Reading a minibinder interface on a Nocardioides protein

The binder covers a patch of beta strands, with neighbouring loops and a little helix, on a nuclear transport factor 2 family protein from Nocardioides. This surface mixes aromatic and aliphatic side chains with polar and charged ones, and the helical binder starts out meeting it mainly through its second and third helices.

Target sequence: MSTTLRGTAPRRARRPLARTAAALTLSLALSWGATACSGDGDEPAGDRTAGQRHTTAAPAPEGPLPTTTTIGRVTGRLAADRRRPLKRQVARVVDGWLDAAYVGGDFPRVGGFRQAFPGFSSGAKDEARRDLRLMTNVGIAGRITGVDVRRRELRLDVLAVRGRPAGVTARVLLVFETEGDVRRRDRVAGRLYLTWRNGGWQVFGYDVSRGRAR

Starting binder: MTREEREVRELVRKYLPPQVFGSIMSILRILYRDSPGERIYDVALDVIEGRIEQAEIVLSQTKDPGGKRFLEEEIKRLKELREEVRKLRDG

Co-folded model of the target and the binder:
């Protein structure tokens, strides 16, 4: 092993998974993540908020902003009556990620981020789990007391085949502010790539960036 | 499953990795079911063309060099598959 001890290791440009990401992005396993990755959260959600209604400061209760979803470019012909169901179906998948990864739940938050990818294919989940600081709030969630969503937008570029949607590129924009020991405005933006498999839309790949928003 | 459907399925399996094979066949099954009177080859060609276009869109948006090379190889194999299905359709 002739490792260099020159004391410089500027970058490991070898992101091994990037080369396999394309295989994983196009793969569609019968991933039960869309339904089974409940993280046990399927039922008890109602009672947790009771412990959070700290009567104090009476800040106006604000639910998360709904995701504004629009259809952008359509390649091929998409039957008119399929547009609204497509928007709902894809938004539901993306909302599952955004809520589990960034904006939902109680803060401070210490865990559950590896399960923040319902509706991702198994390969895309594996990739996202190696990118947790990018794809979730894991890096700050324990130091914040709340998340306030400023923008939550989804624009769908649709590939239609024989009148049905067969592929979607979902362009996502999330802007949110944090409260607590970390106070900043972050922007998550980019693309999710989805295909239809086994009765649902799945994210099989993504190209997402994250940084501070102005 | 008819003989023609089996021929297409085996071509798709031959040319594409298992994960892509699964996605293609899922879409094809739905579209073929909803296309009475159509030949499986024509529906399959539409699906394959769509997948090529989707892969080209993803490639144009991919920044990682390893991901680009992978998508280029997949597009190449999808185009080869397209030609083989055309041969089956045309006799």
């Amino acid at each position: 092993m002739s490792t260099t001890l020159r004391g410089t290791a500027p970058r490991r440009a070898r992101r091994p998974l990037a080369r396999t990401a394309a295989a994983l992005t196009l793969s569609l396993a019968l991933s039960w993540g869309a339904t089974a990755c409940s993280g046990d959260g399927d039922e008890p959600a109602g009672d947790r908020t009771a412990g959070q209604r700290h009567t104090t400061a009476a800040p106006a209760p604000e639910g998360p902003l709904p995701t504004t979803t629009t259809i952008g470019r359509v390649t091929g012909r998409l039957a008119a009556d399929r547009r609204r169901p497509l928007k709902r179906q894809v938004a539901r998948v993306v909302d599952g990620w955004l809520d589990a990864a960034y904006v939902g739940g109680d803060f401070p938050r210490v865990g559950g981020f590896r399960q923040a990818f319902p509706g991702f294919s198994s390969g895309a989940k594996d990739e996202a789990r190696r990118d947790l600081r990018l794809m979730t709030n894991v890096g700050i969630a324990g130091r914040i007391t709340g998340v306030d969503v400023r923008r939550r937008e989804l624009r769908l570029d649709v590939l239609a085949v024989r009148g049905r949607p067969a592929g979607v590129t979902a362009r996502v924009l999330l802007v949110f502010e944090t409260e607590g020991d970390v106070r900043r405005r972050d922007r998550v933006a980019g693309r999710l790539y989805l295909t239809w498999r086994n009765g649902g839309w799945q994210v099989f790949g993504y190209d997402v960036s994250r940084g501070r928003a102005r | 499953m008819t003989r023609e459907e089996r021929e297409v399925r085996e071509l798709v399996r031959k040319y594409l990795p298992p994960q892509v094979f699964g996605s293609i066949m899922s879409i094809l099954r739905i579209l073929y079911r909803d296309s009475p009177g159509e030949r499986i080859y024509d529906v399959a060609l539409d699906v394959i063309e769509g997948r090529i276009e989707q892969a080209e869109i993803v490639l144009s948006q991919t920044k990682d060099p390893g991901g680009k090379r992978f998508l280029e190889e997949e597009i190449k194999r999808l185009k080869e598959l397209r030609e083989e299905v055309r041969k089956l359709r045309d006799g």

Every complex here is a computed model, and every binding outcome is a prediction, not a measurement. Each candidate carries one binder mutation and is compared with the reference, the best design so far, beginning with the starting binder.

What does Q54S, in the third helix, do?

Result: The modelled interface deteriorates. Binder Gln54 hydrogen bonds to the backbone of target Leu194 and rests against target Phe204. Serine is probably too short to reach either, and the candidate has no reliable pose.

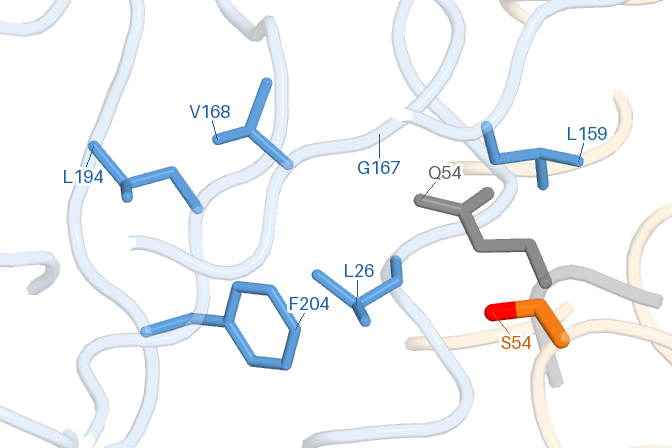
Q54S near target Leu194 and Phe204, with the old side chain gray, the new one orange and target residues blue. Each close-up shows one of several predicted models, with close polar atoms joined by dashes; only those that persist from model to model count as bonds in the text.

How does Q19E, in the second helix, fare?

Result: The modelled interaction gets stronger, and this candidate becomes the reference. The glutamine only grazes target Arg197. In a shifted pose, glutamate forms a salt bridge with that arginine, hydrogen bonds to target Ser121 and touches target Ser31. Adding a complementary charge at almost the same size plausibly explains the gain.

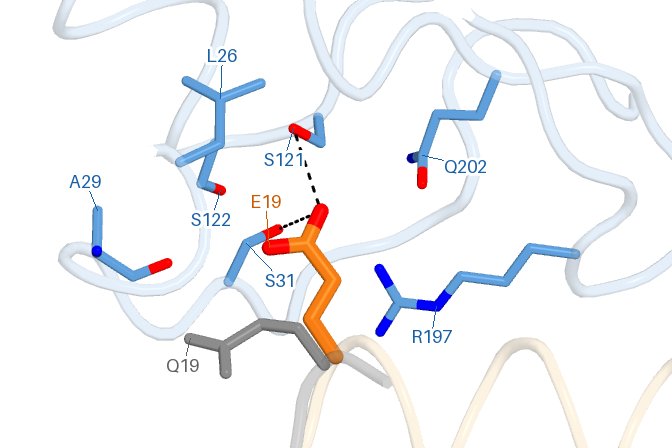
Q19E with target Ser31, Ser121 and Arg197, the old binder overlaid on the new pose.

What about the same exchange at position 54, Q54E?

Result: The modelled interaction weakens. Binder Glu54 gives up the contacts with target Leu194 and Phe204 and only brushes target Leu159 and Thr169. The pose shifts, and binder Gln61 loses its hydrogen bond to target Tyr193. Glutamate lacks the amide's hydrogen bond donor, which the target backbone may require here.

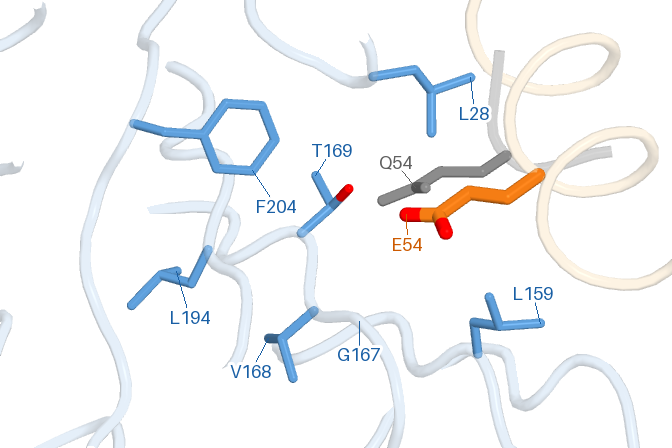
Q54E among target Leu159, Thr169, Leu194 and Phe204.

What follows from S35K, in the loop after the second helix?

Result: The modelled interface deteriorates sharply. Binder Ser35 lies at the fringe of target Arg162, and with lysine no dependable pose emerges. Repulsion between the positive charges is a likely cause.

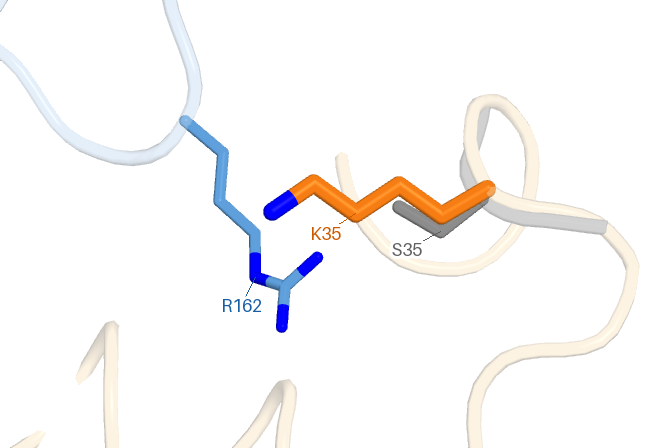
S35K beside target Arg162, the candidate overlaid on the reference pose.

How does T62E, in the loop after the third helix, compare?

Result: The modelled interaction gets much weaker. Binder Thr62 sits against target Leu24, whereas the glutamate candidate cannot be placed with confidence. A longer, charged side chain may suit that nonpolar neighbour poorly.

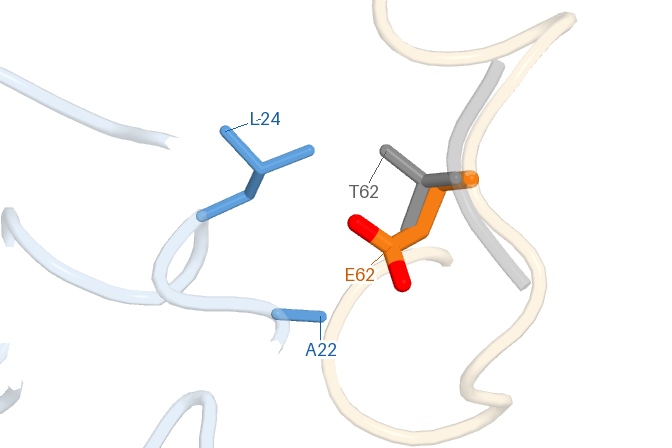
T62E near target Ala22 and Leu24, the candidate overlaid on the reference pose.

What happens with D46M, in the third helix?

Result: A large deterioration of the modelled interface follows. Binder Asp46 lies against target Arg162 and forms a salt bridge with it. Methionine cannot pair with that charge, which may be why the binder's placement becomes uncertain.

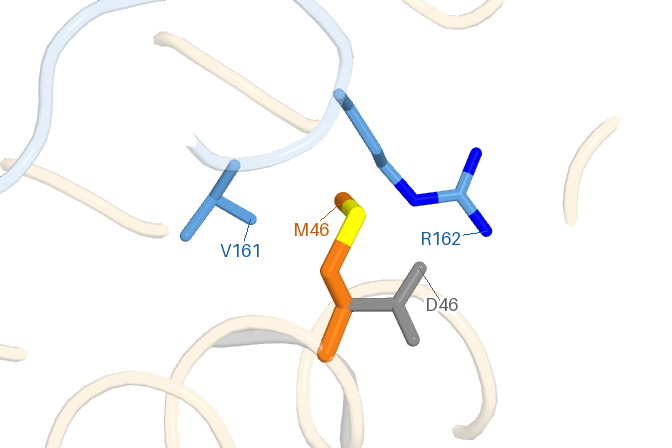
D46M by target Val161 and Arg162, the candidate overlaid on the reference pose.

What does Q54S do now that the binder carries Glu19?

Result: The modelled interaction is far weaker, again without a reliable pose. Binder Glu19 apparently cannot compensate for removing the glutamine that reaches target Leu194 and Phe204.

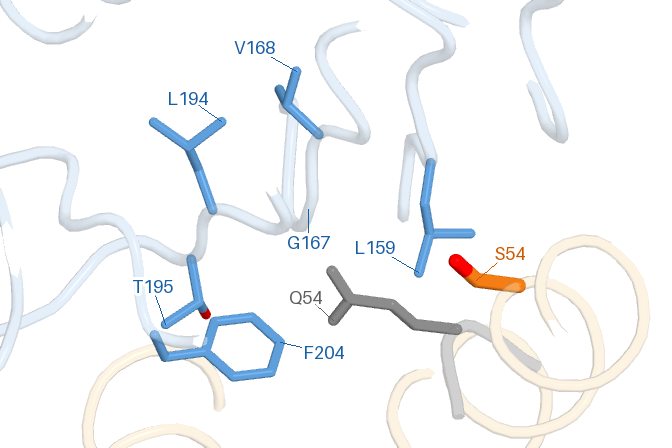
Q54S with target Leu194, Thr195 and Phe204.

How does the second helix take S23Y?

Result: The modelled interface deteriorates greatly. Binder Ser23 hydrogen bonds to target Thr195 and the backbone of target Trp196. Tyrosine also has a hydroxyl, but holds it beyond a ring that probably cannot fit so close to the strand. No convincing pose results.

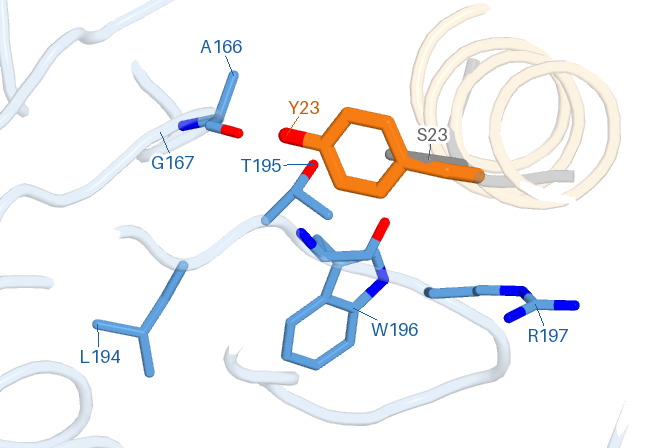
S23Y near target Thr195 and Trp196, the candidate overlaid on the reference pose.

And S23M, at the same position?

Result: Here too the modelled interaction is much weaker, and the pose is unresolved. Methionine is flexible but cannot reproduce serine's hydrogen bonds. Together, these two candidates suggest a need for a small polar side chain.

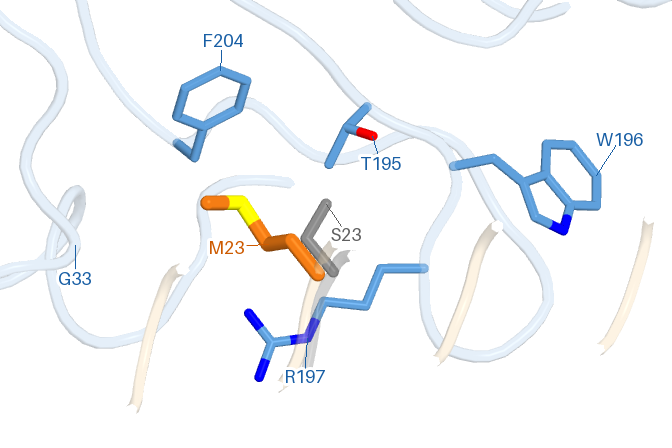
S23M beside target Thr195, Trp196 and Phe204.

What does S26H do, a turn further along?

Result: The modelled interface suffers badly. Binder Ser26 nestles against target Arg197 and hydrogen bonds to the backbone of target Asn198. Histidine yields no trustworthy placement, perhaps because its ring prevents so close an approach.

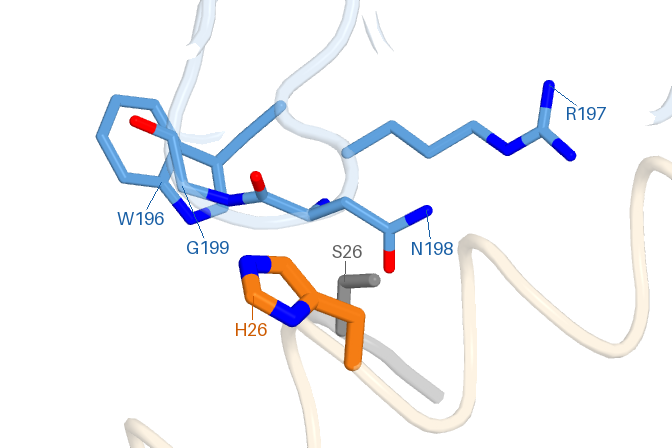
S26H near target Arg197 and Asn198, the candidate overlaid on the reference pose.

What comes of R51M, in the third helix?

Result: The modelled interaction gets weaker. Binder Arg51 only skims target Thr195 and Phe204, while methionine skims target Leu159 in a different pose. These faint contacts do not explain the outcome.

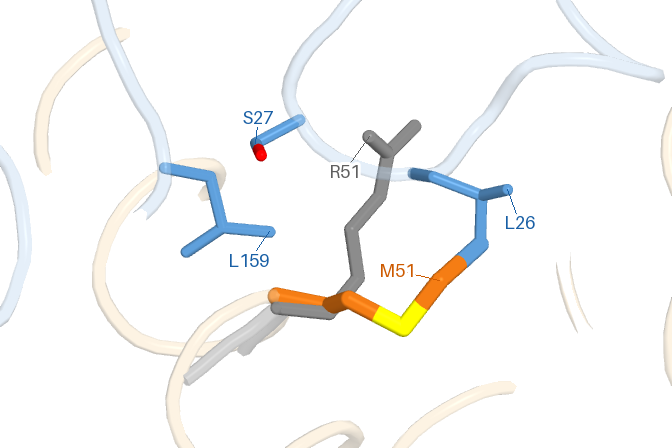
R51M with target Leu26, Ser27 and Leu159, the old binder overlaid on the new pose.

How does V58F, further along that helix, fare?

Result: The modelled interface deteriorates. Binder Val58 contacts target Leu24 and Tyr193, but phenylalanine settles on target Thr169. As the pose shifts, binder Gln54 loses its hold on target Leu194 and Phe204, a cost that new packing elsewhere seems not to repay.

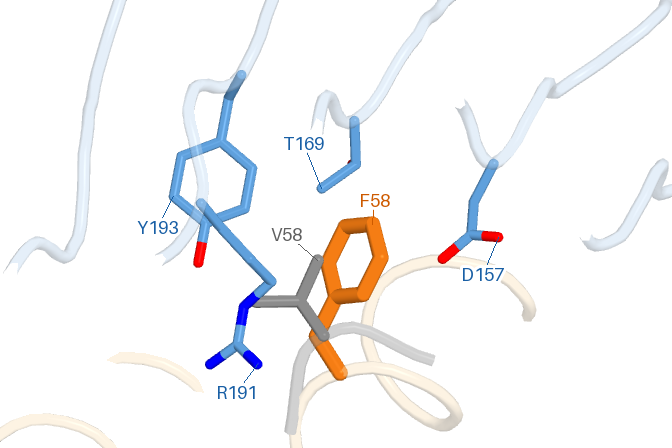
V58F near target Thr169 and Tyr193, the old binder overlaid on the new pose.

What is the effect of E53N, also in the third helix?

Result: The modelled interaction is essentially unchanged, and the Q19E design remains the reference. Either side chain leans on target Leu159, despite a shift in pose, so the charge appears dispensable.

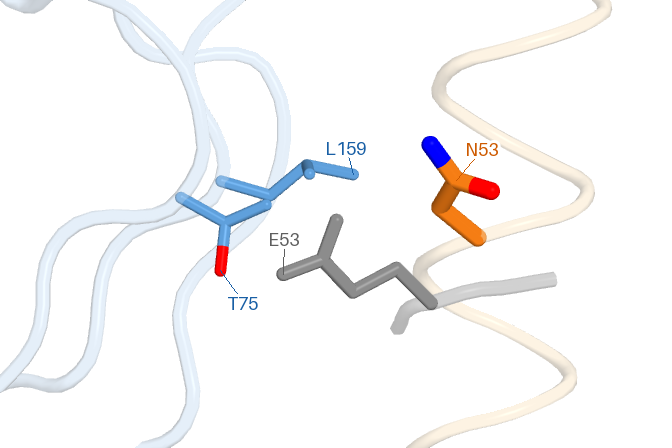
E53N with target Thr75 and Leu159.

What happens with G67F, in the fourth helix?

Result: The modelled interface improves greatly, making this candidate the reference. Glycine has no lasting target contact, while phenylalanine packs against target Tyr193, Phe204 and Gly205. Covering this aromatic patch probably drives the gain. The pose also shifts: binder Arg51 and Thr62 gain hydrogen bonds to target Thr195 and Asp207 respectively, and binder Gln61 loses its bond to target Tyr193.

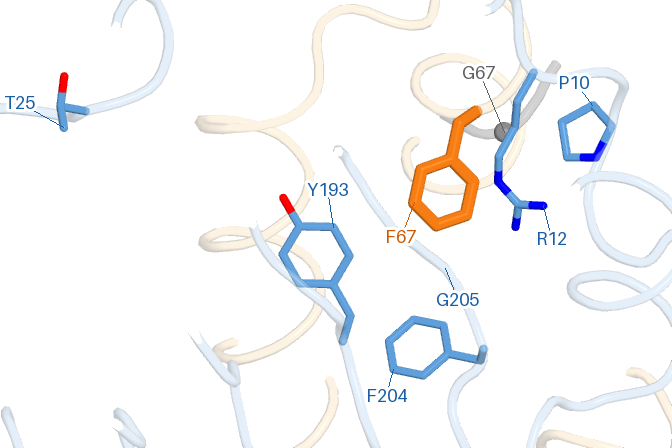
G67F with target Tyr193, Phe204 and Gly205.

What does V58W do in this background?

Result: The modelled interaction gets stronger, and the mutation joins the reference. Where valine contacts target Tyr193, tryptophan spreads across target Tyr193, Leu194, Thr195 and Phe204 and hydrogen bonds to target Thr169. The pose adjusts, giving binder Glu19 hydrogen bonds to target Ser121 and Gly123. Binder Ser23 and Arg51 lose theirs to target Thr195, as does binder Gln54 to target Leu194.

Bulk alone seems an incomplete explanation, given V58F. Tryptophan's broader ring and its NH donor may matter, but so may binder Phe67, which the V58F candidate lacks.

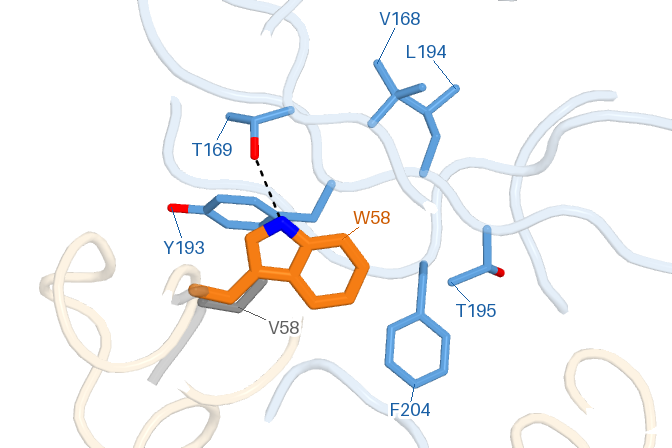
V58W among target Thr169, Tyr193, Leu194, Thr195 and Phe204.

How does D42P, early in the third helix, compare?

Result: The modelled interface holds about level, and the reference stays. Aspartate and proline both make only glancing contact with target Arg162. The pose shifts, but proline is often tolerated near the start of a helix, which may apply here.

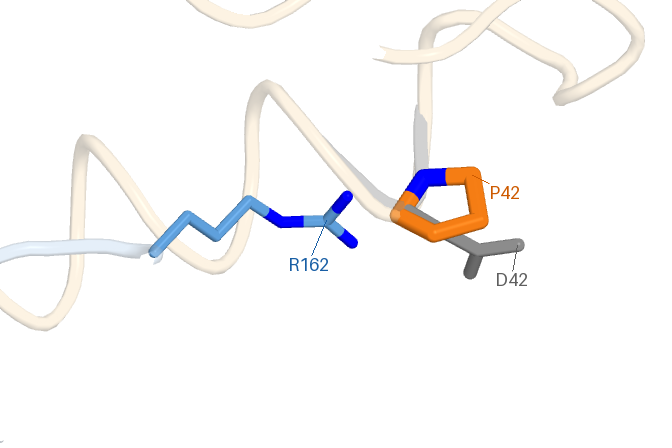
D42P beside target Arg162, the old binder overlaid on the new pose.

The best design overall combines Q19E, V58W and G67F. Its interface is confidently predicted, and its modelled interaction is far stronger than that of the starting binder.

Final binder: MTREEREVRELVRKYLPPEVFGSIMSILRILYRDSPGERIYDVALDVIEGRIEQAEIWLSQTKDPGFKRFLEEEIKRLKELREEVRKLRDG

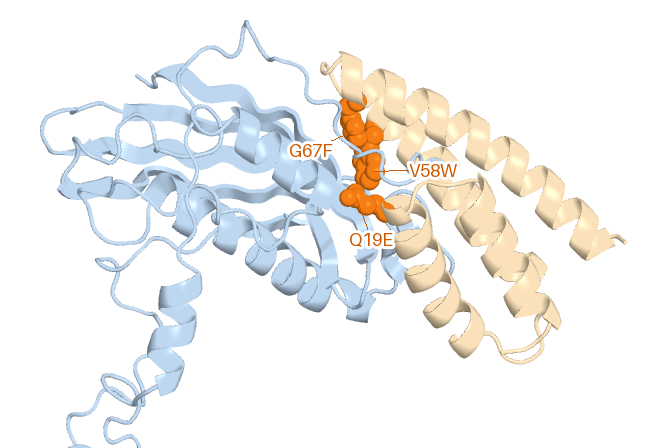
The whole final complex, with the target pale blue, the binder pale orange and side chains that differ from the start as orange spheres.

The predictions favor aromatic binder residues, Trp58 and Phe67, over target Tyr193 and Phe204. They also favor acids facing arginines. Binder Asp46 pairs with target Arg162, and binder Glu19 pairs with target Arg6 in the final model while hydrogen bonding around target Ser121. Binder Ser23 and Ser26 suit the close approach to the backbone of target Trp196 and Asn198. Binder position 54 prefers glutamine to serine or glutamate, although those comparisons precede its move onto target Leu159 and Gly167. Binder Ile27, Ile30 and Leu31 add nonpolar packing, and binder Asp34 and Glu38 add salt bridges, all untested by mutation.

In the binder, the predictions disfavor bulk at positions 23 and 26, lysine at 35, glutamate at 62, methionine at 46 or 51 and, at least without Phe67, phenylalanine at 58. Positions 42 and 53 appear more forgiving.